The target is the mRNA interferase YoeB from the Parcubacteria group.

Target sequence: MRIFFTSRFERSFKGLVSQLQQLARMKIDLFRESPFHPTLHTHKLSNSELWAFSVDNKNRVIFRFQKDGEALLINIGDHSIYRKIA

Starting nanobody (both chains are numbered sequentially, with no antibody scheme): QVKLQESGGGLVQPGGSLRLSCASSVPLSRFDAMGWYRQAPGKQRELVAGIIDNGVTFYADSVKGRFTISRDDAKNTVFLQMNSLTTEDTAVYYCNAFVNEDGESYHYWGQGTQVTVSS

Backbone model:
């Protein structure tokens, strides 16, 4: 599955500590292969087109599925990133 | 109790086609996503195709353009149309349904159906 990143995701990712960046890359690679793999805890956010998966127990990736079967990764970070979604 | 049952597997020659079906004991609207996975001997189970509750579909790169996932809500059934089959497609194919409830992720699996592509 092809993945794209928003500018917001890229800014948030650069702000993570190096160890968390490495873990996030591993989880994103797993998401590419199996977006509903149990370790990702993928779930839908309310009645929106937005979804999330876990990087660790505190950190999440917010994303959506695109009509062409690709995924757009919108933001990454702790639980506060849910407040930044419209 | 959620129960998924696959059918439509079998032996087919390279270049052939098969259509897999997965019947659900409950309405498909209960699930956030459904999909097909496959496992070849000695390999890990891998995603083949998925469909989410709003109808968006996605595919593994190895099958894109050859396989089509679809759903029929009236029949509680998900399909996988497999065209242009090669020996690399030989595997047990599993139906999966996914739902997240109360912060917990649930996967339901069928028992699998064998697809064998051989000349």
């Amino acid at each position: 599955m092809r993945i794209f990143f928003t500018s917001r995701f890229e800014r948030s990712f650069k702000g993570l500590v190096s160890q968390l960046q490495q873990l996030a890359r591993m989880k994103i690679d797993l998401f590419r292969e199996s977006p509903f793999h149990p370790t990702l805890h993928t779930h839908k956010l309310s009645n929106s087109e937005l979804w999330a998966f876990s990087v660790d127990n505190k950190n999440r990736v917010i994303f959506r599925f695109q009509k062409d079967g690709e995924a757009l990764l919108i933001n990454i970070g702790d639980h506060s990133i849910y407040r930044k979604i419209a | 109790q959620v129960k998924l049952q696959e059918s439509g597997g079998g032996l087919v020659q390279p270049g052939g086609s098969l259509r897999l079906s997965c019947a659900s004991s409950v309405p498909l609207s209960r699930f956030d996503a459904m999909g097909w996975y496959r496992q070849a001997p000695g390999k890990q189970r891998e995603l083949v195709a998925g469909i989410i509750d709003n109808g968006v579909t996605f595919y593994a790169d190895s099958v894109k353009g050859r396989f089509t996932i679809s759903r029929d809500d009236a029949k509680n059934t998900v399909f996988l149309q497999m065209n242009s089959l090669t020996t690399e497609d030989t595997a047990v194919y599993y139906c999966n349904a996914f739902v997240n409830e109360d912060g917990e992720s649930y996967h339901y699996w069928g028992q699998g159906t064998q697809v064998t592509v051989s000349s």

All structures and outcomes here are computed, not measured, with each effect inferred by comparing predicted complexes.

## Mutant 1: position 58

The phenylalanine 58 to asparagine mutant, modelled with the target, is seemingly a much weaker binder than the starting design, our first baseline. In the binder's CDR2, Phe58 rests against target Met1, Pro35, Phe36, Phe65 and Gly69. A small amide probably cannot cover this largely nonpolar patch, and the mutant has no reliable placement.

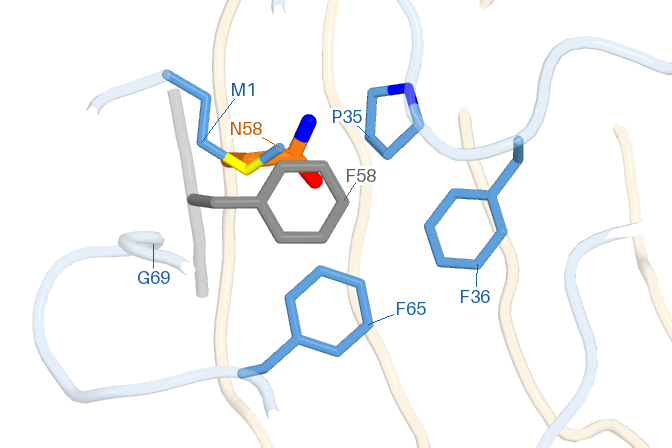
Phenylalanine 58 to asparagine, with the old side chain gray, the new one orange, and target Met1, Pro35, Phe36, Phe65 and Gly69 blue. Only one of the repeated predictions is pictured each time, with dashes for its possible hydrogen bonds; the text follows the consensus of the predictions, so the two can differ.

## Mutant 2: position 58

Per the model, binding after swapping phenylalanine 58 to threonine falls far below the baseline. Again the docking is uncertain. Threonine offers a methyl group, but that seems a poor substitute for a ring reaching across the patch. Phe58 stays.

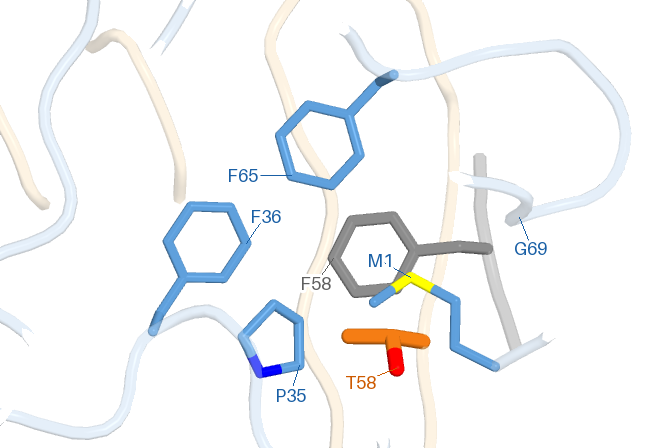
Phenylalanine 58 to threonine, beside target Met1, Pro35, Phe36, Phe65 and Gly69.

## Mutant 3: position 98

Changing phenylalanine 98 to tyrosine is predicted to boost affinity. This CDR3 ring lies against target Phe36 and Thr42 both before and after, but tyrosine also hydrogen bonds to the Thr42 backbone. The added hydroxyl likely supplies a polar anchor without sacrificing packing. This mutant becomes the baseline.

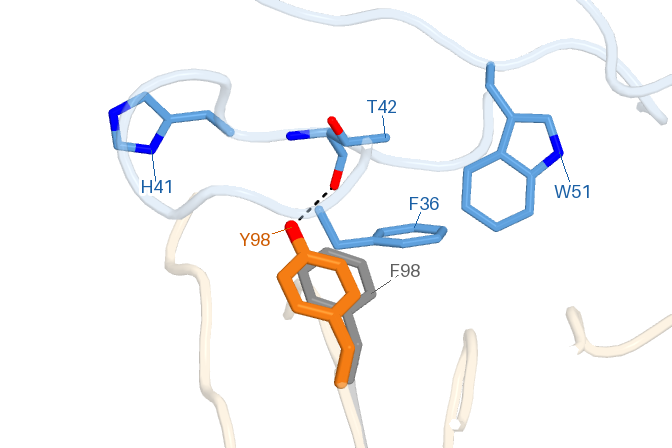
Phenylalanine 98 to tyrosine, near target Phe36, His41, Thr42 and Trp51.

## Mutant 4: position 52

Following the isoleucine 52 to threonine swap, the complex shows impaired predicted binding. Ile52, in CDR2, nestles among target Phe36, Trp51 and Phe65. Threonine loses Phe36, and although binder Val56 now meets Phe65, this aromatic cluster appears to prefer the larger, greasier side chain. We keep Ile52.

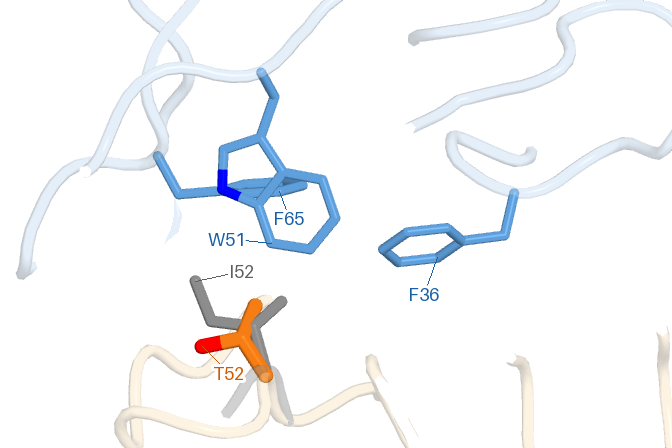
Isoleucine 52 to threonine, among target Phe36, Trp51 and Phe65.

## Mutant 5: position 53

The modelled aspartate 53 to glutamate mutant binds about as well as the baseline. Either acid forms a salt bridge from CDR2 to target Lys44, and the longer glutamate also leans against it. The flexible lysine can presumably accommodate both lengths. Asp53 stays.

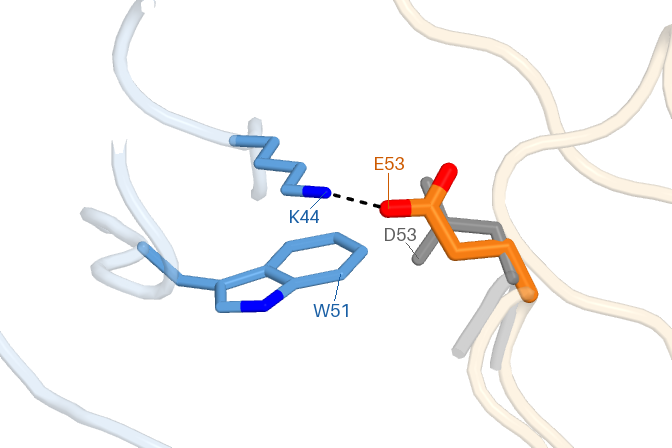
Aspartate 53 to glutamate, near target Lys44 and Trp51.

## Mutant 6: position 33

Per the model, changing alanine 33 to tyrosine moves binding downward. Both residues touch target Phe36 from CDR1, but in the mutant, binder His107 loses its packing on Phe36 and its hydrogen bond to that residue's backbone. The bulky ring probably crowds out a useful neighbour, so Ala33 remains.

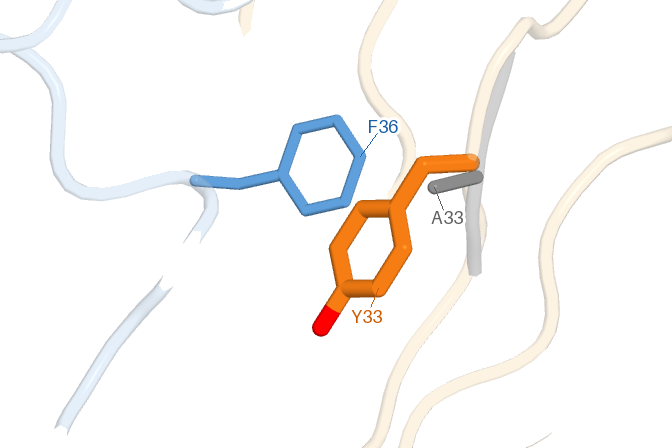
Alanine 33 to tyrosine, beside target Phe36.

## Mutant 7: position 100

Swapping asparagine 100 to tyrosine is expected to raise affinity. In CDR3, Asn100 contacts target His43, whereas tyrosine reaches His41 as well. A broad, flat ring plausibly suits these histidines better than a short amide. Tyr100 joins Tyr98 in the new baseline.

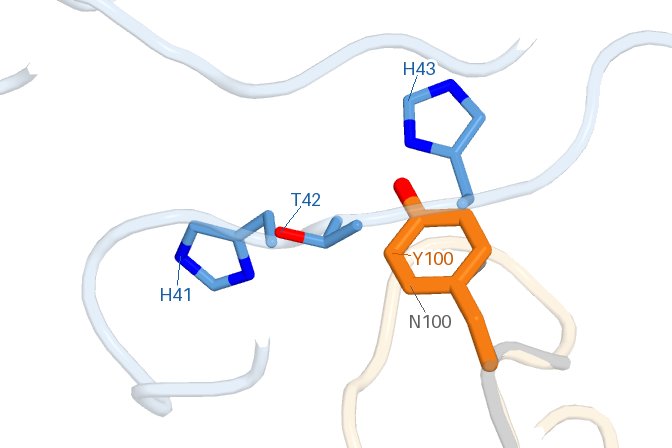
Asparagine 100 to tyrosine, near target His41, Thr42 and His43.

## Mutant 8: position 98

After the tyrosine 98 to isoleucine swap, computed binding is severely impaired. The model cannot settle on an arrangement for the complex. Isoleucine has neither the ring that lay against target Phe36 and Thr42 nor the hydroxyl, suggesting that hydrophobicity alone is insufficient. The baseline stands.

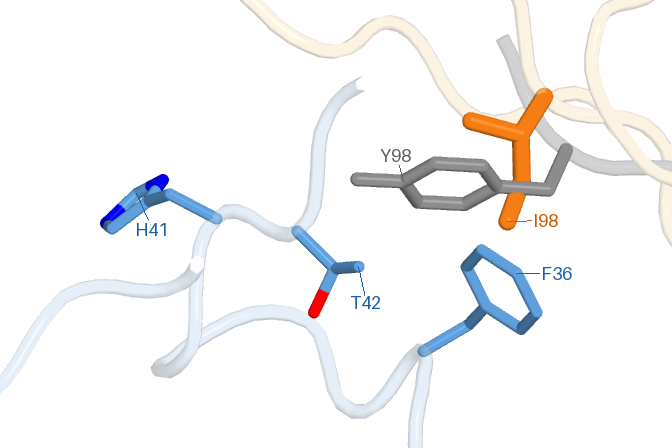
Tyrosine 98 to isoleucine, near target Phe36, His41 and Thr42.

## Mutant 9: position 57

The threonine 57 to leucine mutant is, as modelled, a far weaker binder. Either CDR2 residue only grazes target Asp68 and Gly69. Elsewhere, binder Phe58 loses target Phe65, while binder Ser105 gains a hydrogen bond to target His41. A shift in the loop is possible, but these contacts do not explain so large a drop. Thr57 stays.

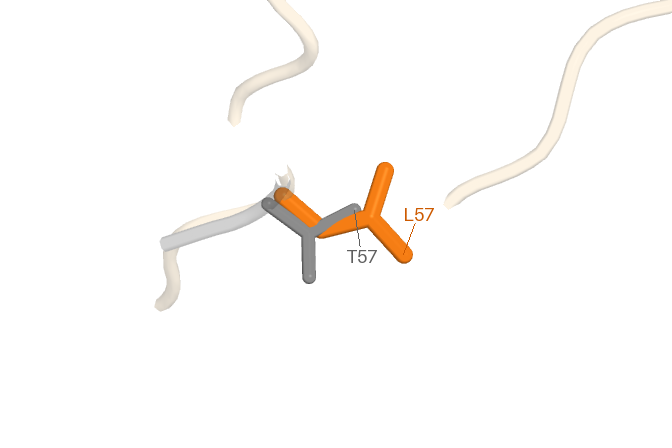
Threonine 57 to leucine, with no target residue close enough to draw.

## Mutant 10: position 98

Per the model, binding after changing tyrosine 98 to lysine drops steeply from the baseline. No dependable binding geometry emerges. A flexible, charged chain probably cannot replace a rigid ring against target Phe36 and Thr42. We retain Tyr98.

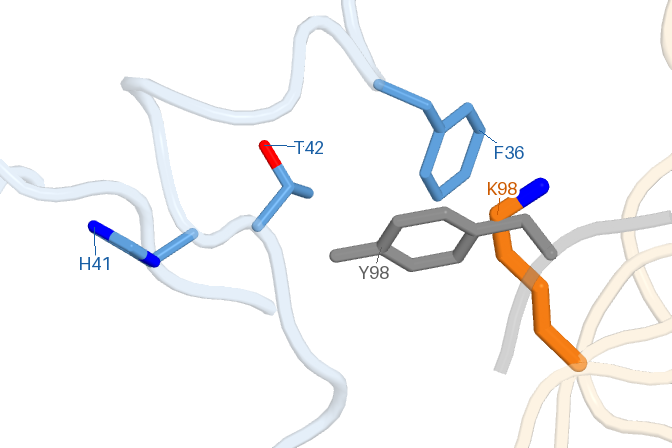
Tyrosine 98 to lysine, near target Phe36, His41 and Thr42.

## Mutant 11: position 56

Changing valine 56 to tyrosine is predicted to strengthen binding. From CDR2, Val56 just brushes target Phe65, Gln66 and Gly69. Tyrosine lies against Phe65, Gln66 and Lys67, so its longer reach apparently turns a marginal contact into real packing. The baseline now carries Tyr56, Tyr98 and Tyr100.

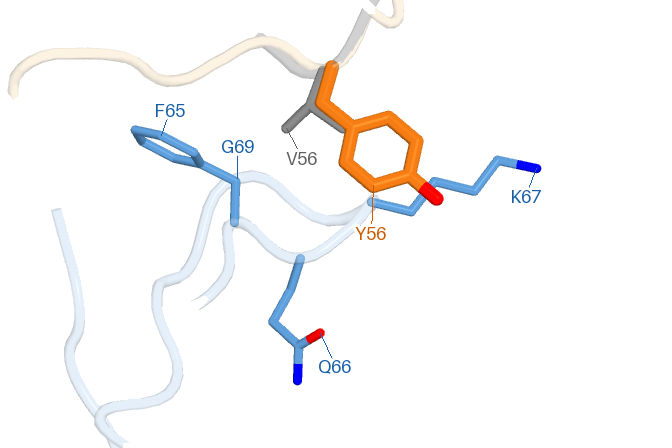
Valine 56 to tyrosine, near target Phe65, Gln66, Lys67 and Gly69.

## Mutant 12: position 100

Following the tyrosine 100 to phenylalanine swap, the complex shows essentially unchanged predicted binding. Both rings contact target His41 and His43. The earlier gain over asparagine therefore seems to come from the ring, with little help from the hydroxyl. Tyr100 stays.

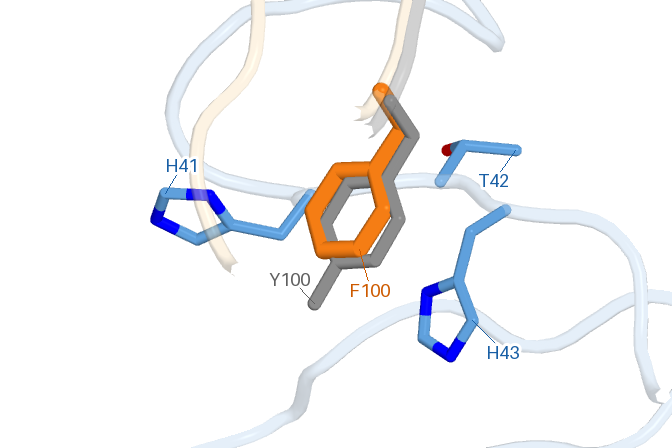
Tyrosine 100 to phenylalanine, near target His41, Thr42 and His43.

## Mutant 13: position 98

In the model, the tyrosine 98 to valine mutant appears to be a much weaker binder. Valine still touches target Phe36 but loses both the packing and the hydrogen bond at Thr42. Binder Asn54 also loses its hydrogen bond to target Glu49, while binder Phe58 and Tyr100 part from target Gly69 and His41, respectively. The ring at 98 may help seat the whole interface, and we keep it.

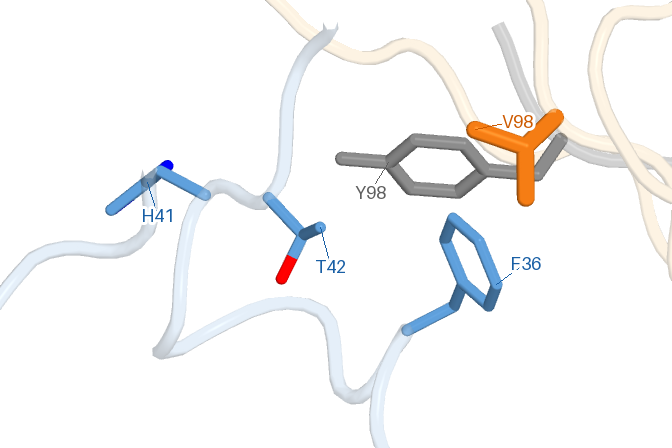
Tyrosine 98 to valine, near target Phe36, His41 and Thr42.

## Mutant 14: position 52

Per the model, swapping isoleucine 52 to threonine on the current baseline lowers binding. As before, threonine holds target Trp51 and Phe65 but misses Phe36. Binder Asn54 loses its bond to target Glu49, and binder Tyr56 slips off target Lys67. A new hydrogen bond from binder Lys64 to the target's Asp68 backbone apparently cannot compensate. Ile52 remains.

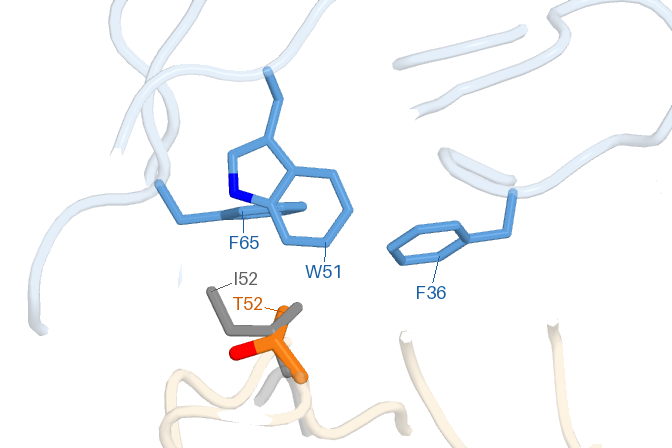
Isoleucine 52 to threonine, among target Phe36, Trp51 and Phe65.

## Mutant 15: position 102

Changing aspartate 102 to arginine is expected to leave affinity about the same. Neither residue makes a consistent contact with the target, which likely explains why reversing this CDR3 charge matters so little. Asp102 stays.

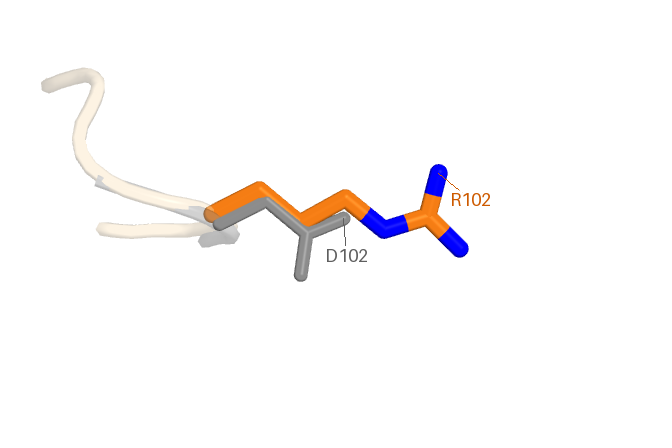
Aspartate 102 to arginine, with no target residue close enough to draw.

## Mutant 16: position 98

Following the tyrosine 98 to lysine swap, now with Tyr56 present, predicted binding is again greatly impaired and the placement uncertain. The added packing in CDR2 seems unable to make up for losing the ring and its hydrogen bond at target Thr42. The baseline stands.

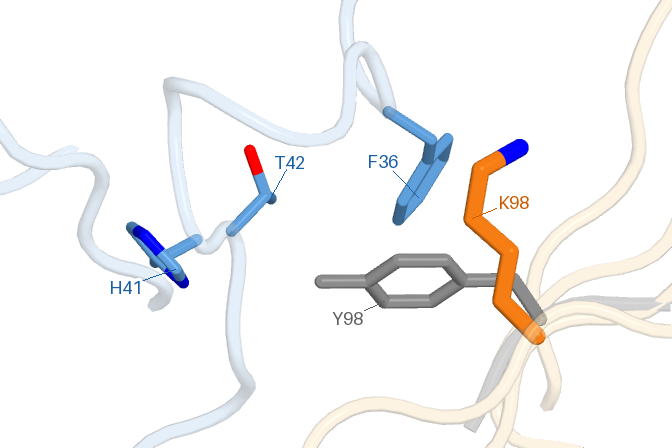
Tyrosine 98 to lysine, laid onto the baseline's pose near target Phe36, His41 and Thr42.

## What the predictions favor

The best design is mutant 11, combining phenylalanine 98 to tyrosine, asparagine 100 to tyrosine and valine 56 to tyrosine. Its interface is confidently modelled, and it is predicted to bind far better than the start.

Final sequence: QVKLQESGGGLVQPGGSLRLSCASSVPLSRFDAMGWYRQAPGKQRELVAGIIDNGYTFYADSVKGRFTISRDDAKNTVFLQMNSLTTEDTAVYYCNAYVYEDGESYHYWGQGTQVTVSS

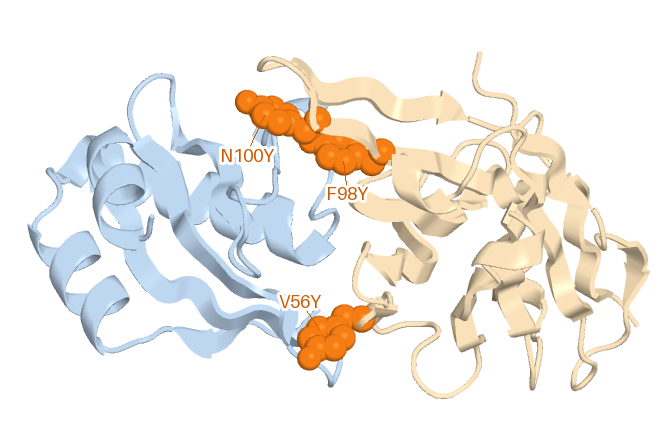
The whole final complex, with the target pale blue, the binder pale orange, and the changed side chains at 56, 98 and 100 as orange spheres.

The predictions favor a binder that surrounds target Phe36 and its aromatic neighbours with well-fitted side chains. The main anchors appear to be Phe58, on the patch formed by target Pro35, Phe36 and Phe65, and an aromatic ring at 98, preferably tyrosine for its hydrogen bond to the target's Thr42 backbone. Nonpolar Ile52 fits against target Phe36, Trp51 and Phe65, while a small residue at 33 seems to leave room for binder His107.

Around this core, the model favors tyrosine at 56 along target Phe65 to Lys67, and either tyrosine or phenylalanine at 100 against target His41 and His43. Either acid at 53 can pair with target Lys44, and position 102 tolerates either charge.

The swaps to avoid, by these predictions, are small polar residues at 58 or 52, nonaromatic residues at 98, a bulky ring at 33, and leucine at 57, even though that position scarcely meets the target.